The surface this nanobody covers on DNA polymerase III subunit delta, from Synergistota, is made of an N-terminal helix and several helices and loops from much later in the chain. It mixes nonpolar side chains with acidic and basic ones. All structures and outcomes here are computed estimates of how good the interface is, and none has been checked by experiment.

Target sequence: MNQETVALIESSQGWRELANAAASGRTPQSVGVTIPHVMQETFAEMYGRLVLKDDSLWKDGKHPDMINAGTLAAPPSIDECRRLQGELALHPLSSQRRLAVVWMAGKLSVEASNSLLKITEEPPEHGNILFMSEEDSLIPTIKSRIWSIHIDLPEEILKSHPMPADMMEWAKWMDSGRKPSPEILYLEMQGWVRNFVDKNDYIKASELDSLIRLMEQRRLSVPVIQDLVFALFKEEVPNEQILGNLW

Starting nanobody: EVQLVESGGGVVQPGGSLRLSCAASGFDVLVLYLYWYRQAAGIERELIASIVLFQAPEYVKSVKGRFTISRDNSENTMYLQMNSLRAEDTGLYYCAKAKKYHYNISKVKLSDIDYWGQGTLVTVSS

Folding the sequences together gives this model.
Amino acid sequence: MNQETVALIESSQGWRELANAAASGRTPQSVGVTIPHVMQETFAEMYGRLVLKDDSLWKDGKHPDMINAGTLAAPPSIDECRRLQGELALHPLSSQRRLAVVWMAGKLSVEASNSLLKITEEPPEHGNILFMSEEDSLIPTIKSRIWSIHIDLPEEILKSHPMPADMMEWAKWMDSGRKPSPEILYLEMQGWVRNFVDKNDYIKASELDSLIRLMEQRRLSVPVIQDLVFALFKEEVPNEQILGNLW
Amino acid sequence: EVQLVESGGGVVQPGGSLRLSCAASGFDVLVLYLYWYRQAAGIERELIASIVLFQAPEYVKSVKGRFTISRDNSENTMYLQMNSLRAEDTGLYYCAKAKKYHYNISKVKLSDIDYWGQGTLVTVSS
């Protein structure tokens, strides 16, 4: 897990409420979280560790008793939702519990949402369910059956800030010893997008937003994104020459 | 309300070590713009170290390699580990929060600081 992202989540009111509930021995079985996309993988592992309490088998954000429906990029189909219910009903493999994660739950079809109502209200005794979303858009019948948690970024991190202004600042920003996580680079670039919007430079804001989306889709690594940022904004190479093959 | 409270100062011999703490309230220490300053008698405050979310820690030449800045989010506290202390390190040490983002420690101005701690005294003498 990225330690800066862990710290951002731990400092949130929503996580403190959830951790307090867990400390009293009363972790809710059905939970929905509204949380920025950049924090979702780290949150899923943190919540999984909280619920499953088996640290020995965690590898790359995965655990044998954690079942995923959908991905960071796409909500699950109704068939995936049905499979998840069957998987959650099975006895745990290594922990005393099982956890089902429904990714992009705010984008579920009505049919997929309705298929989850019964298991959300009456989960298996050993089962937990997490609905993951960026927006509070779950259908009302699911919302009435879950404990809803909101995790927000600190206001200071959401502030606009400028890109590097000169070659010394760019050299420091490009320094390989820096090695930002994808999450930290995402937050930094979002601050630059806000700065371009503040200056009414919507072309540069849009170009930067396109790079952010490629990073979110896991199509490009952090070093490659940094090189593209440098090419587009410090060297001002036209985006058709760099990004035209990536669209 | 933003508050910064330093502690950990004391008397130490040359070559010794101290660890200073800056307990923060009213904001997270993950905030982008945290600094250590020091002030010798009769001299203006000087910036010695920075820690910001998006950048690696940075130090002025006089302390680089001897001092290490860090933070602990669970304690909401910033630290300054001072090793190989010298007589010229004697002074009052302050933590500070800036209102502006800077990529480079050399560009930080005193006017950029919006909150100061009260200071903790470090004395290096034989």
């Amino acid at each position: 897990m990225n330690q800066e992202t862990v710290a951002l989540i731990e400092s949130s009111q929503g996580w403190r409420e959830l951790a307090n509930a867990a400390a009293s021995g009363r972790t809710p079985q059905s939970v929905g979280v509204t949380i920025p996309h950049v924090m979702q993988e780290t949150f899923a592992e943190m919540y999984g560790r909280l619920v499953l309490k088996d640290d020995s088998l965690w590898k790359d954000g995965k655990h044998p008793d954690m079942i995923n429906a959908g991905t960071l990029a796409a909500p699950p189909s109704i068939d995936e939702c049905r499979r998840l219910q069957g998987e959650l009903a099975l006895h745990p493999l290594s922990s005393q519990r099982r956890l089902a994660v429904v990714w992009m739950a705010g984008k579920l079809s009505v049919e997929a949402s309705n298929s989850l109502l019964k298991i959300t209200e009456e989960p298996p005794e050993h089962g937990n369910i997490l609905f993951m979303s960026e927006e509070d858009s779950l259908i009302p019948t699911i919302k009435s059956r879950i404990w809803s948690i909101h995790i927000d970024l600190p206001e200071e991190i959401l502030k606009s800030h400028p890109m590097p202004a000169d070659m010394m600042e760019w050299a420091k920003w490009m320094d390989s010893g820096r090695k930002p996580s994808p999450e930290i680079l995402y937050l930094e670039m979002q601050g630059w997008v806000r700065n371009f919007v503040d200056k009414n430079d919507y072309i540069k804001a849009s170009e930067l937003d396109s790079l952010i989306r490629l990073m979110e889709q896991r199509r490009l690594s952090v070093p490659v994104i940094q090189d593209l940022v440098f090419a587009l904004f410090k060297e001002e190479v036209p985006n058709e020459q760099i990004l035209g093959n990536l669209w | 309300e933003v508050q910064l409270v330093e502690s950990g100062g004391g008397v130490v011999q040359p070559g010794g070590s101290l660890r200073l703490s800056c307990a923060a309230s009213g904001f997270d220490v993950l905030v982008l713009y945290l600094y250590w300053y020091r002030q010798a008698a009769g001299i203006e405050r000087e910036l010695i170290a920075s820690i910001v979310l998006f950048q690696a820690p940075e130090y002025v030449k006089s302390v680089k390699g001897r001092f290490t800045i860090s933070r602990d989010n669970s304690e909401n506290t910033m630290y300054l580990q001072m090793n190989s202390l010298r007589a010229e390190d004697t002074g009052l040490y302050y933590c500070a929060k800036a209102k502006k983002y800077h990529y480079n420690i050399s560009k930080v101005k005193l006017s950029d600081i919006d909150y100061w701690g009260q200071g903790t005294l470090v004395t290096v003498s034989s």

Residues are numbered sequentially along each chain, not by an antibody scheme.

## Variant 1: N104D

N104D, in CDR3, is predicted to be helpful. The asparagine only grazes target M168 and K172, whereas the aspartate rests against K172 and forms a salt bridge with it. The two side chains are nearly the same size, so the benefit probably comes from placing a negative charge near the lysine. This variant becomes the running best.

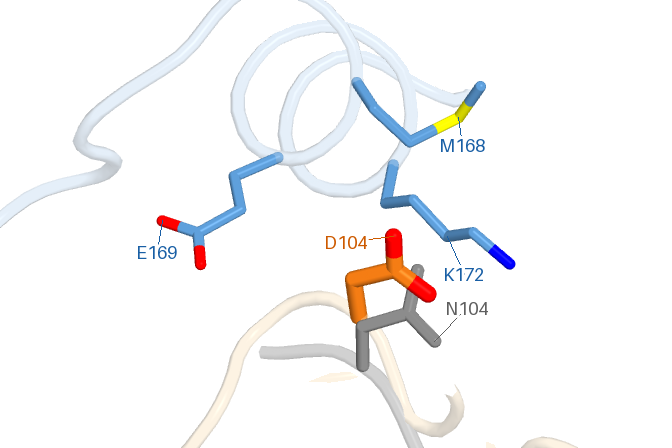
N104D beside target M168, E169 and K172, with the old side chain gray, the new one orange and target residues blue. Dashes in these pictures mark polar contacts in a single prediction; only those that persist from model to model count as bonds in the text.

## Variant 2: Y103I

The CDR3 replacement Y103I is expected to reduce affinity sharply and is dropped. The tyrosine lies against target M163, P164, E169 and W173, hydrogen bonding to W192 and the backbone of P162. Isoleucine keeps much of the packing but makes neither bond, and binder V31 also loses target I157. The site seems to need more than nonpolar bulk.

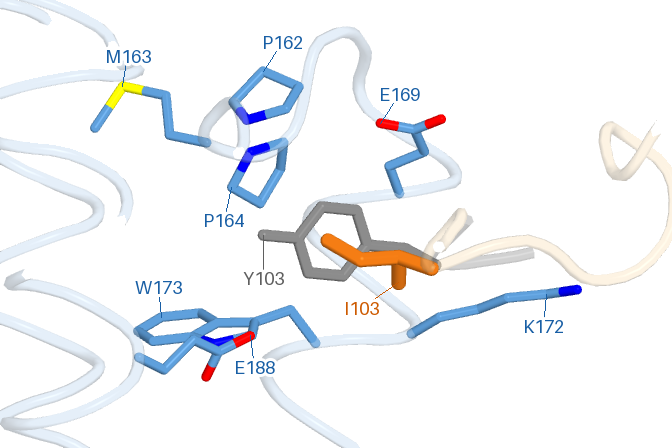
Y103I among target P162, M163, P164, E169 and W173.

## Variant 3: E58D and D104E

Together, E58D in CDR2 and D104E in CDR3 are predicted to be harmless but bring no gain, so neither is kept. The shorter D58 holds its salt bridge to target K172 while giving up the packing. The longer E104 touches target M168 and K172 without a salt bridge. Having acids near this lysine may matter more than their exact geometry.

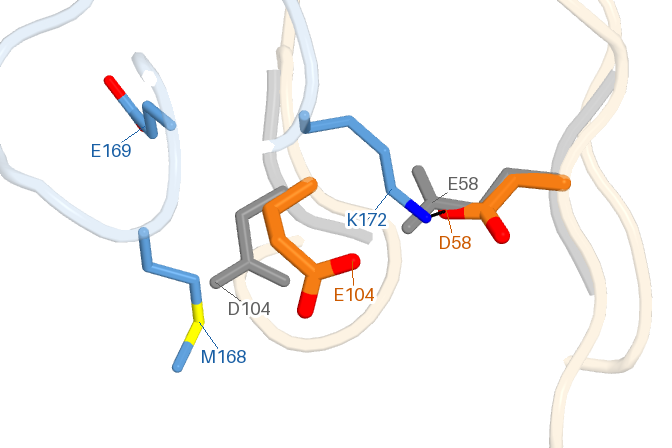
E58D and D104E with target M168, E169 and K172.

## Variant 4: K99S

By the score, K99S in CDR3 is level with the running best, and it is not carried forward. Neither side chain has a lasting contact with the target. A salt bridge appears between binder K97 and target E156, without evident benefit.

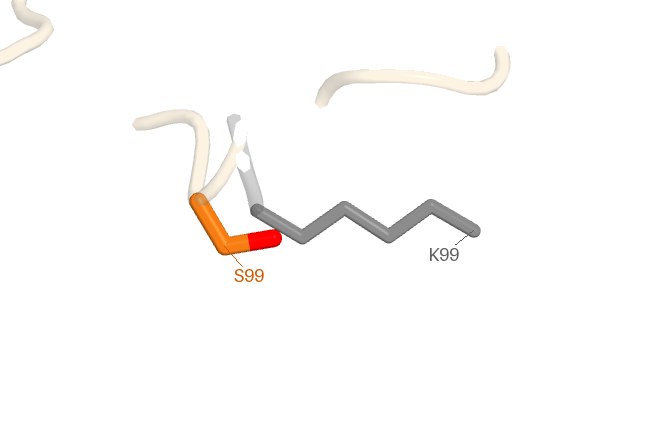
K99S, with no target residue near enough to draw.

## Variant 5: L32S and L53I

Pairing L32S in CDR1 with L53I in CDR2 is expected to enhance affinity, and both enter the running best. Serine gives up the leucine's contact with target E156. I53 keeps target I157 and I184 and adds L8, while binder D104 picks up target M168. Isoleucine's branching may fit this nonpolar patch better, or removing a leucine from beside an acid may help; the pair does not separate these effects.

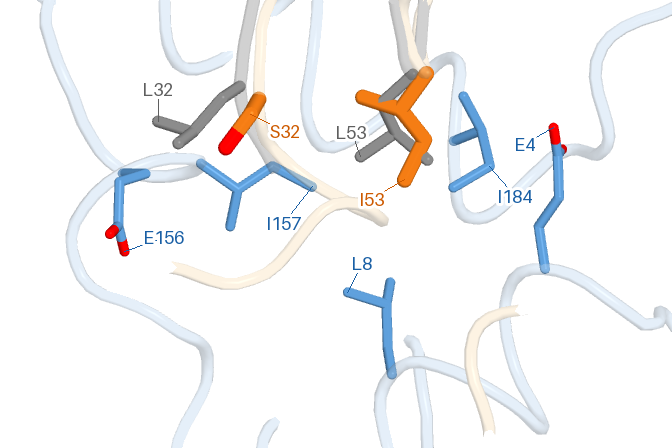
L32S and L53I with target L8, E156, I157 and I184.

## Variant 6: V31Y and Y101A

V31Y in CDR1 with Y101A in CDR3 is far inferior by the score and is set aside. V31 sits against target P154, E156 and I157; the tyrosine trades E156 for L8 and hydrogen bonds to the target backbone at A7 and L8. Alanine at 101 loses target H161.

The neighbors shift too. Binder L30 loses target L8, binder I53 loses target I184, and binder Y103 bonds to target E188 instead of P162. Crowding at 31, the missing ring at 101, or both could be responsible.

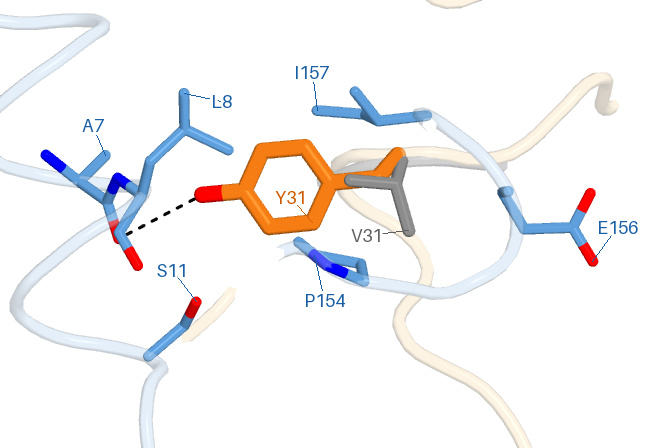
V31Y with target A7, L8, P154, E156 and I157.

## Variant 7: L30A and I53L

L30A in CDR1, combined with the CDR2 reversion I53L, is predicted to be harmful, so the running best stands. L30 covers target A7 and L8, but alanine scarcely reaches A7. L53 also lets go of target L8, and binder V31 takes up that contact at the expense of target I157. Thinner packing on the target's N-terminal helix is the likely cost, and either replacement could contribute.

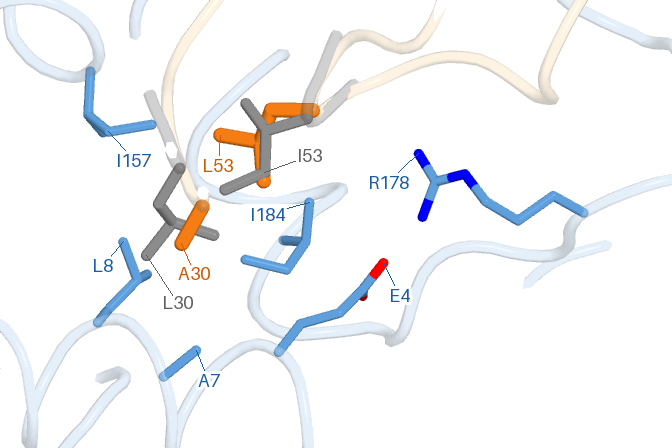
L30A and I53L with target A7, L8, I157 and I184.

## Variant 8: Y103L and D104M

A large drop in affinity is expected from Y103L with D104M, and this CDR3 pair is discarded. Leucine, like isoleucine, touches target P164, E169, K172 and W173 but lacks the tyrosine's hydrogen bonds. Methionine lies against target M168 and E169 and forfeits the K172 salt bridge. Variant 2 suggests that the change at 103 could account for much of the loss.

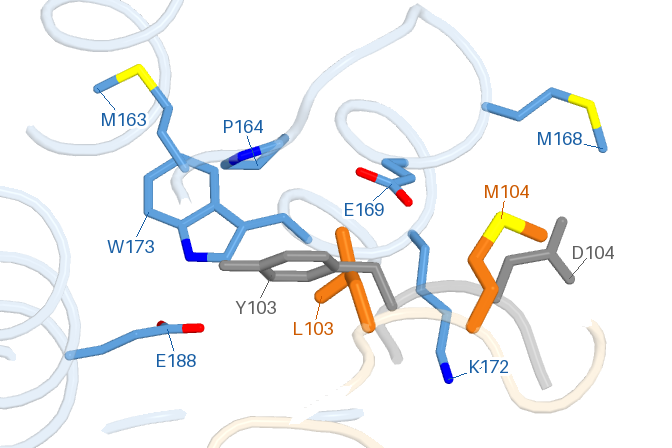
Y103L and D104M with target P164, M168, E169, K172 and W173.

## Variant 9: D104E and K107A

The CDR3 replacements D104E and K107A are predicted to be very harmful together, and neither stays. K107 forms salt bridges with target D166 and E169, and alanine reaches neither. E104 still touches target K172 but makes no salt bridge. Since D104E is tolerated in variant 3, albeit in a different setting, losing the lysine is the more probable cause.

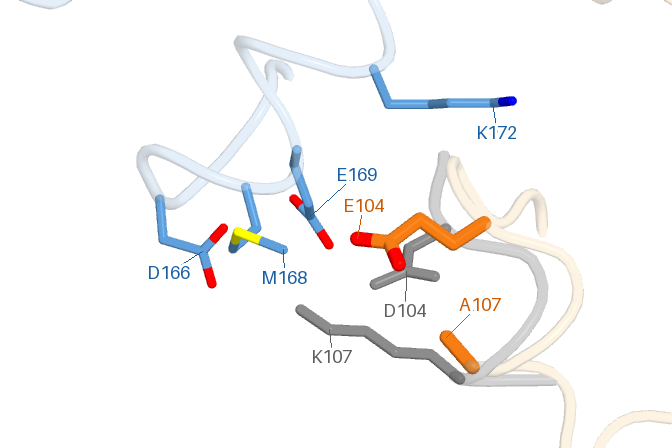
D104E and K107A with target D166, E169 and K172.

## Variant 10: I53Y and F54W

Enlarging adjacent CDR2 residues with I53Y and F54W gives a much inferior design by the score, and it is not kept. Y53 adds target E4 and L187 to the isoleucine's contacts. W54 loses target I157 and L187, though it gains a backbone hydrogen bond to R178. In CDR3, Y101 loses target H161 and Y103 loses its bond to target P162. The larger rings may keep that loop from seating properly.

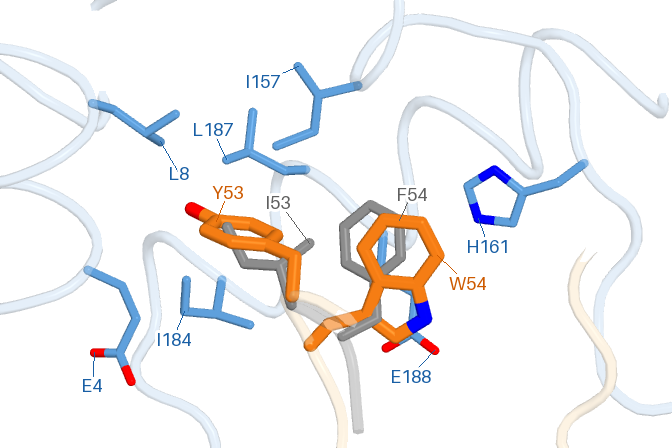
I53Y and F54W with target L8, I157, H161, I184, L187 and E188.

## Variant 11: V52N and K99S

V52N in CDR2 with K99S in CDR3 is superior by the score and becomes the running best. Position 52 has no stable target contact before or after, and S99 only brushes target K159. The new hydrogen bonds lie further along CDR2, where Q55 bonds to target R178 and A56 pairs backbone to backbone with it. Binder E58 and D104 give up some packing.

K99S alone is neutral in variant 4, so N52 may be acting through the shape of its loop, though it is never tested by itself.

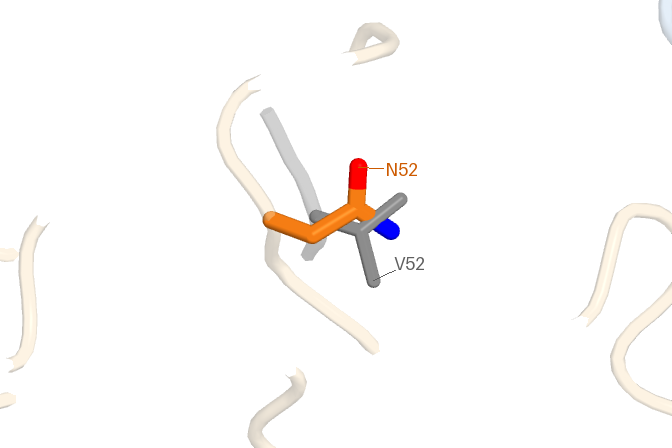
V52N, with no target residue close enough to show.

## Variant 12: Y101F

Y101F in CDR3 is expected to leave affinity about unchanged, and the tyrosine stays. Phenylalanine keeps the contact with target H161 but loses the hydrogen bond to target E188, which bonds to binder Y103 instead. CDR2 loses polar links to target R178 while gaining packing elsewhere. The hydroxyl at 101 appears dispensable.

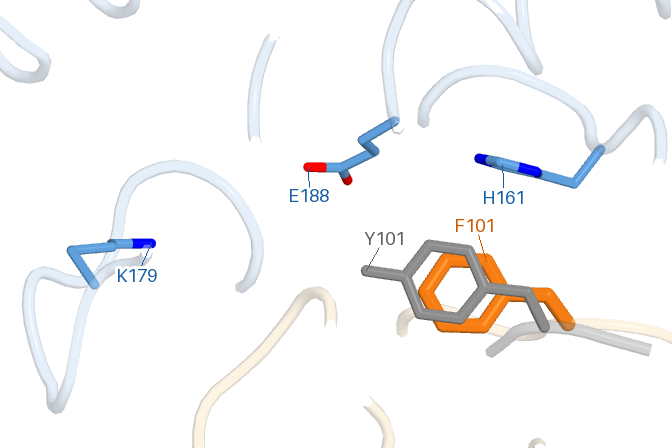
Y101F with target H161, K179 and E188.

## Variant 13: Y103N

Y103N in CDR3 is predicted to be harmful and is not adopted. Asparagine hydrogen bonds to the target backbone at P162 and M163 but reaches neither W173 nor W192. Binder Q55 and A56 also lose their bonds to target R178. Taken with the isoleucine and leucine variants, this suggests that tyrosine suits the site by combining a broad ring with a polar tip.

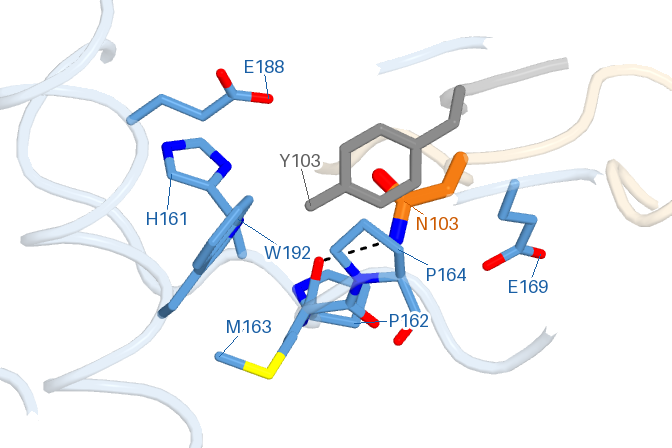
Y103N with target P162, M163, P164, E169 and W192.

## Variant 14: A56E

The score barely distinguishes A56E in CDR2 from the running best, which keeps its alanine. Glutamate lies against target G177 and R178, but the backbone hydrogen bond to R178 disappears. The gain and loss may roughly cancel.

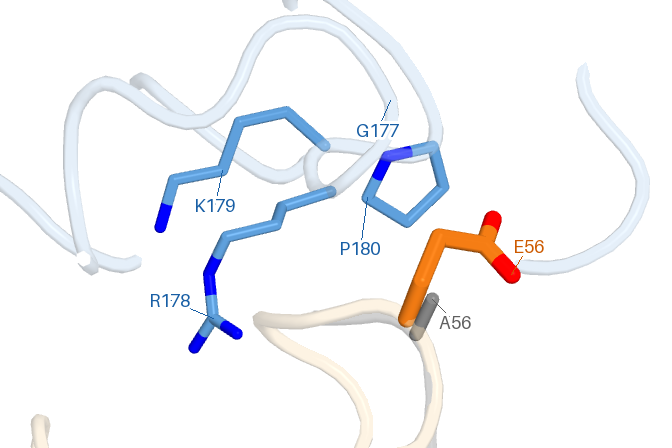
A56E with target G177, R178, K179 and P180.

## Variant 15: Y33L

Y33L in CDR1 is predicted to be harmless, with no advantage, and is left out. The tyrosine only skims target E156 and H161, and leucine has no persistent contact. Binder Q55 and A56 lose their hydrogen bonds to target R178 without a clear penalty, so those bonds alone do not explain variant 11.

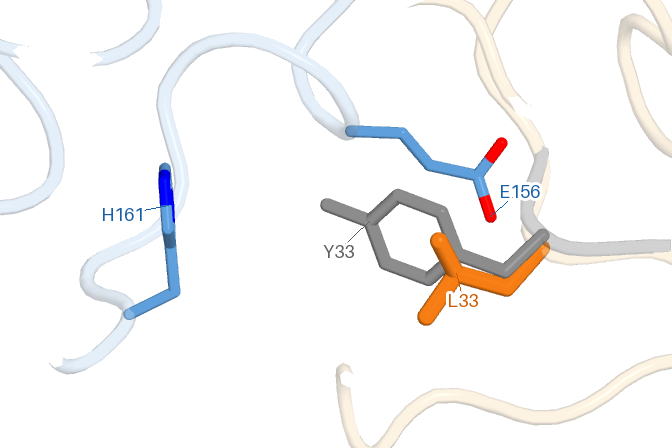
Y33L with target E156 and H161.

## The best design

Variant 11 is the best overall, carrying L32S, V52N, L53I, K99S and N104D. It is far superior to the start by the score, and its interface is predicted with confidence.

Final nanobody: EVQLVESGGGVVQPGGSLRLSCAASGFDVLVSYLYWYRQAAGIERELIASINIFQAPEYVKSVKGRFTISRDNSENTMYLQMNSLRAEDTGLYYCAKASKYHYDISKVKLSDIDYWGQGTLVTVSS

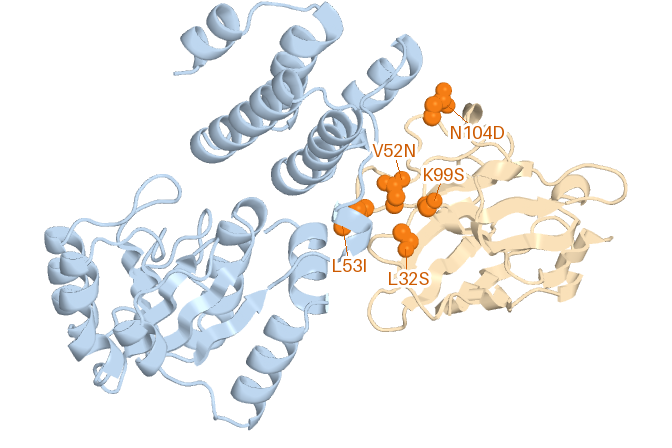
The final complex, with the target pale blue, the binder pale orange and side chains that differ from the start as orange spheres.

## What this target wants

In CDR3, the predictions favor tyrosine at 103, reaching target W173, W192 and the P162 backbone, and a positive charge at 107 facing target D166 and E169. They also favor an acid at 104 near target K172, although in the final model the salt bridge to that lysine comes from binder E58. Aspartate and glutamate both appear acceptable at binder 58 and 104, as do tyrosine and phenylalanine at 101 against target H161.

Over the nonpolar patch of target A7, L8, I157, I184 and L187, the predictions favor the binder's L30, V31, I53 and F54, though the evidence comes from paired replacements. Binder positions 33, 56 and 99 look more permissive.

The changes they disfavor are aliphatic or short polar residues at 103, and combinations that strip the charge from 104 or 107, trim 30 or 101 to alanine, or put bulkier rings at 31, 53 and 54.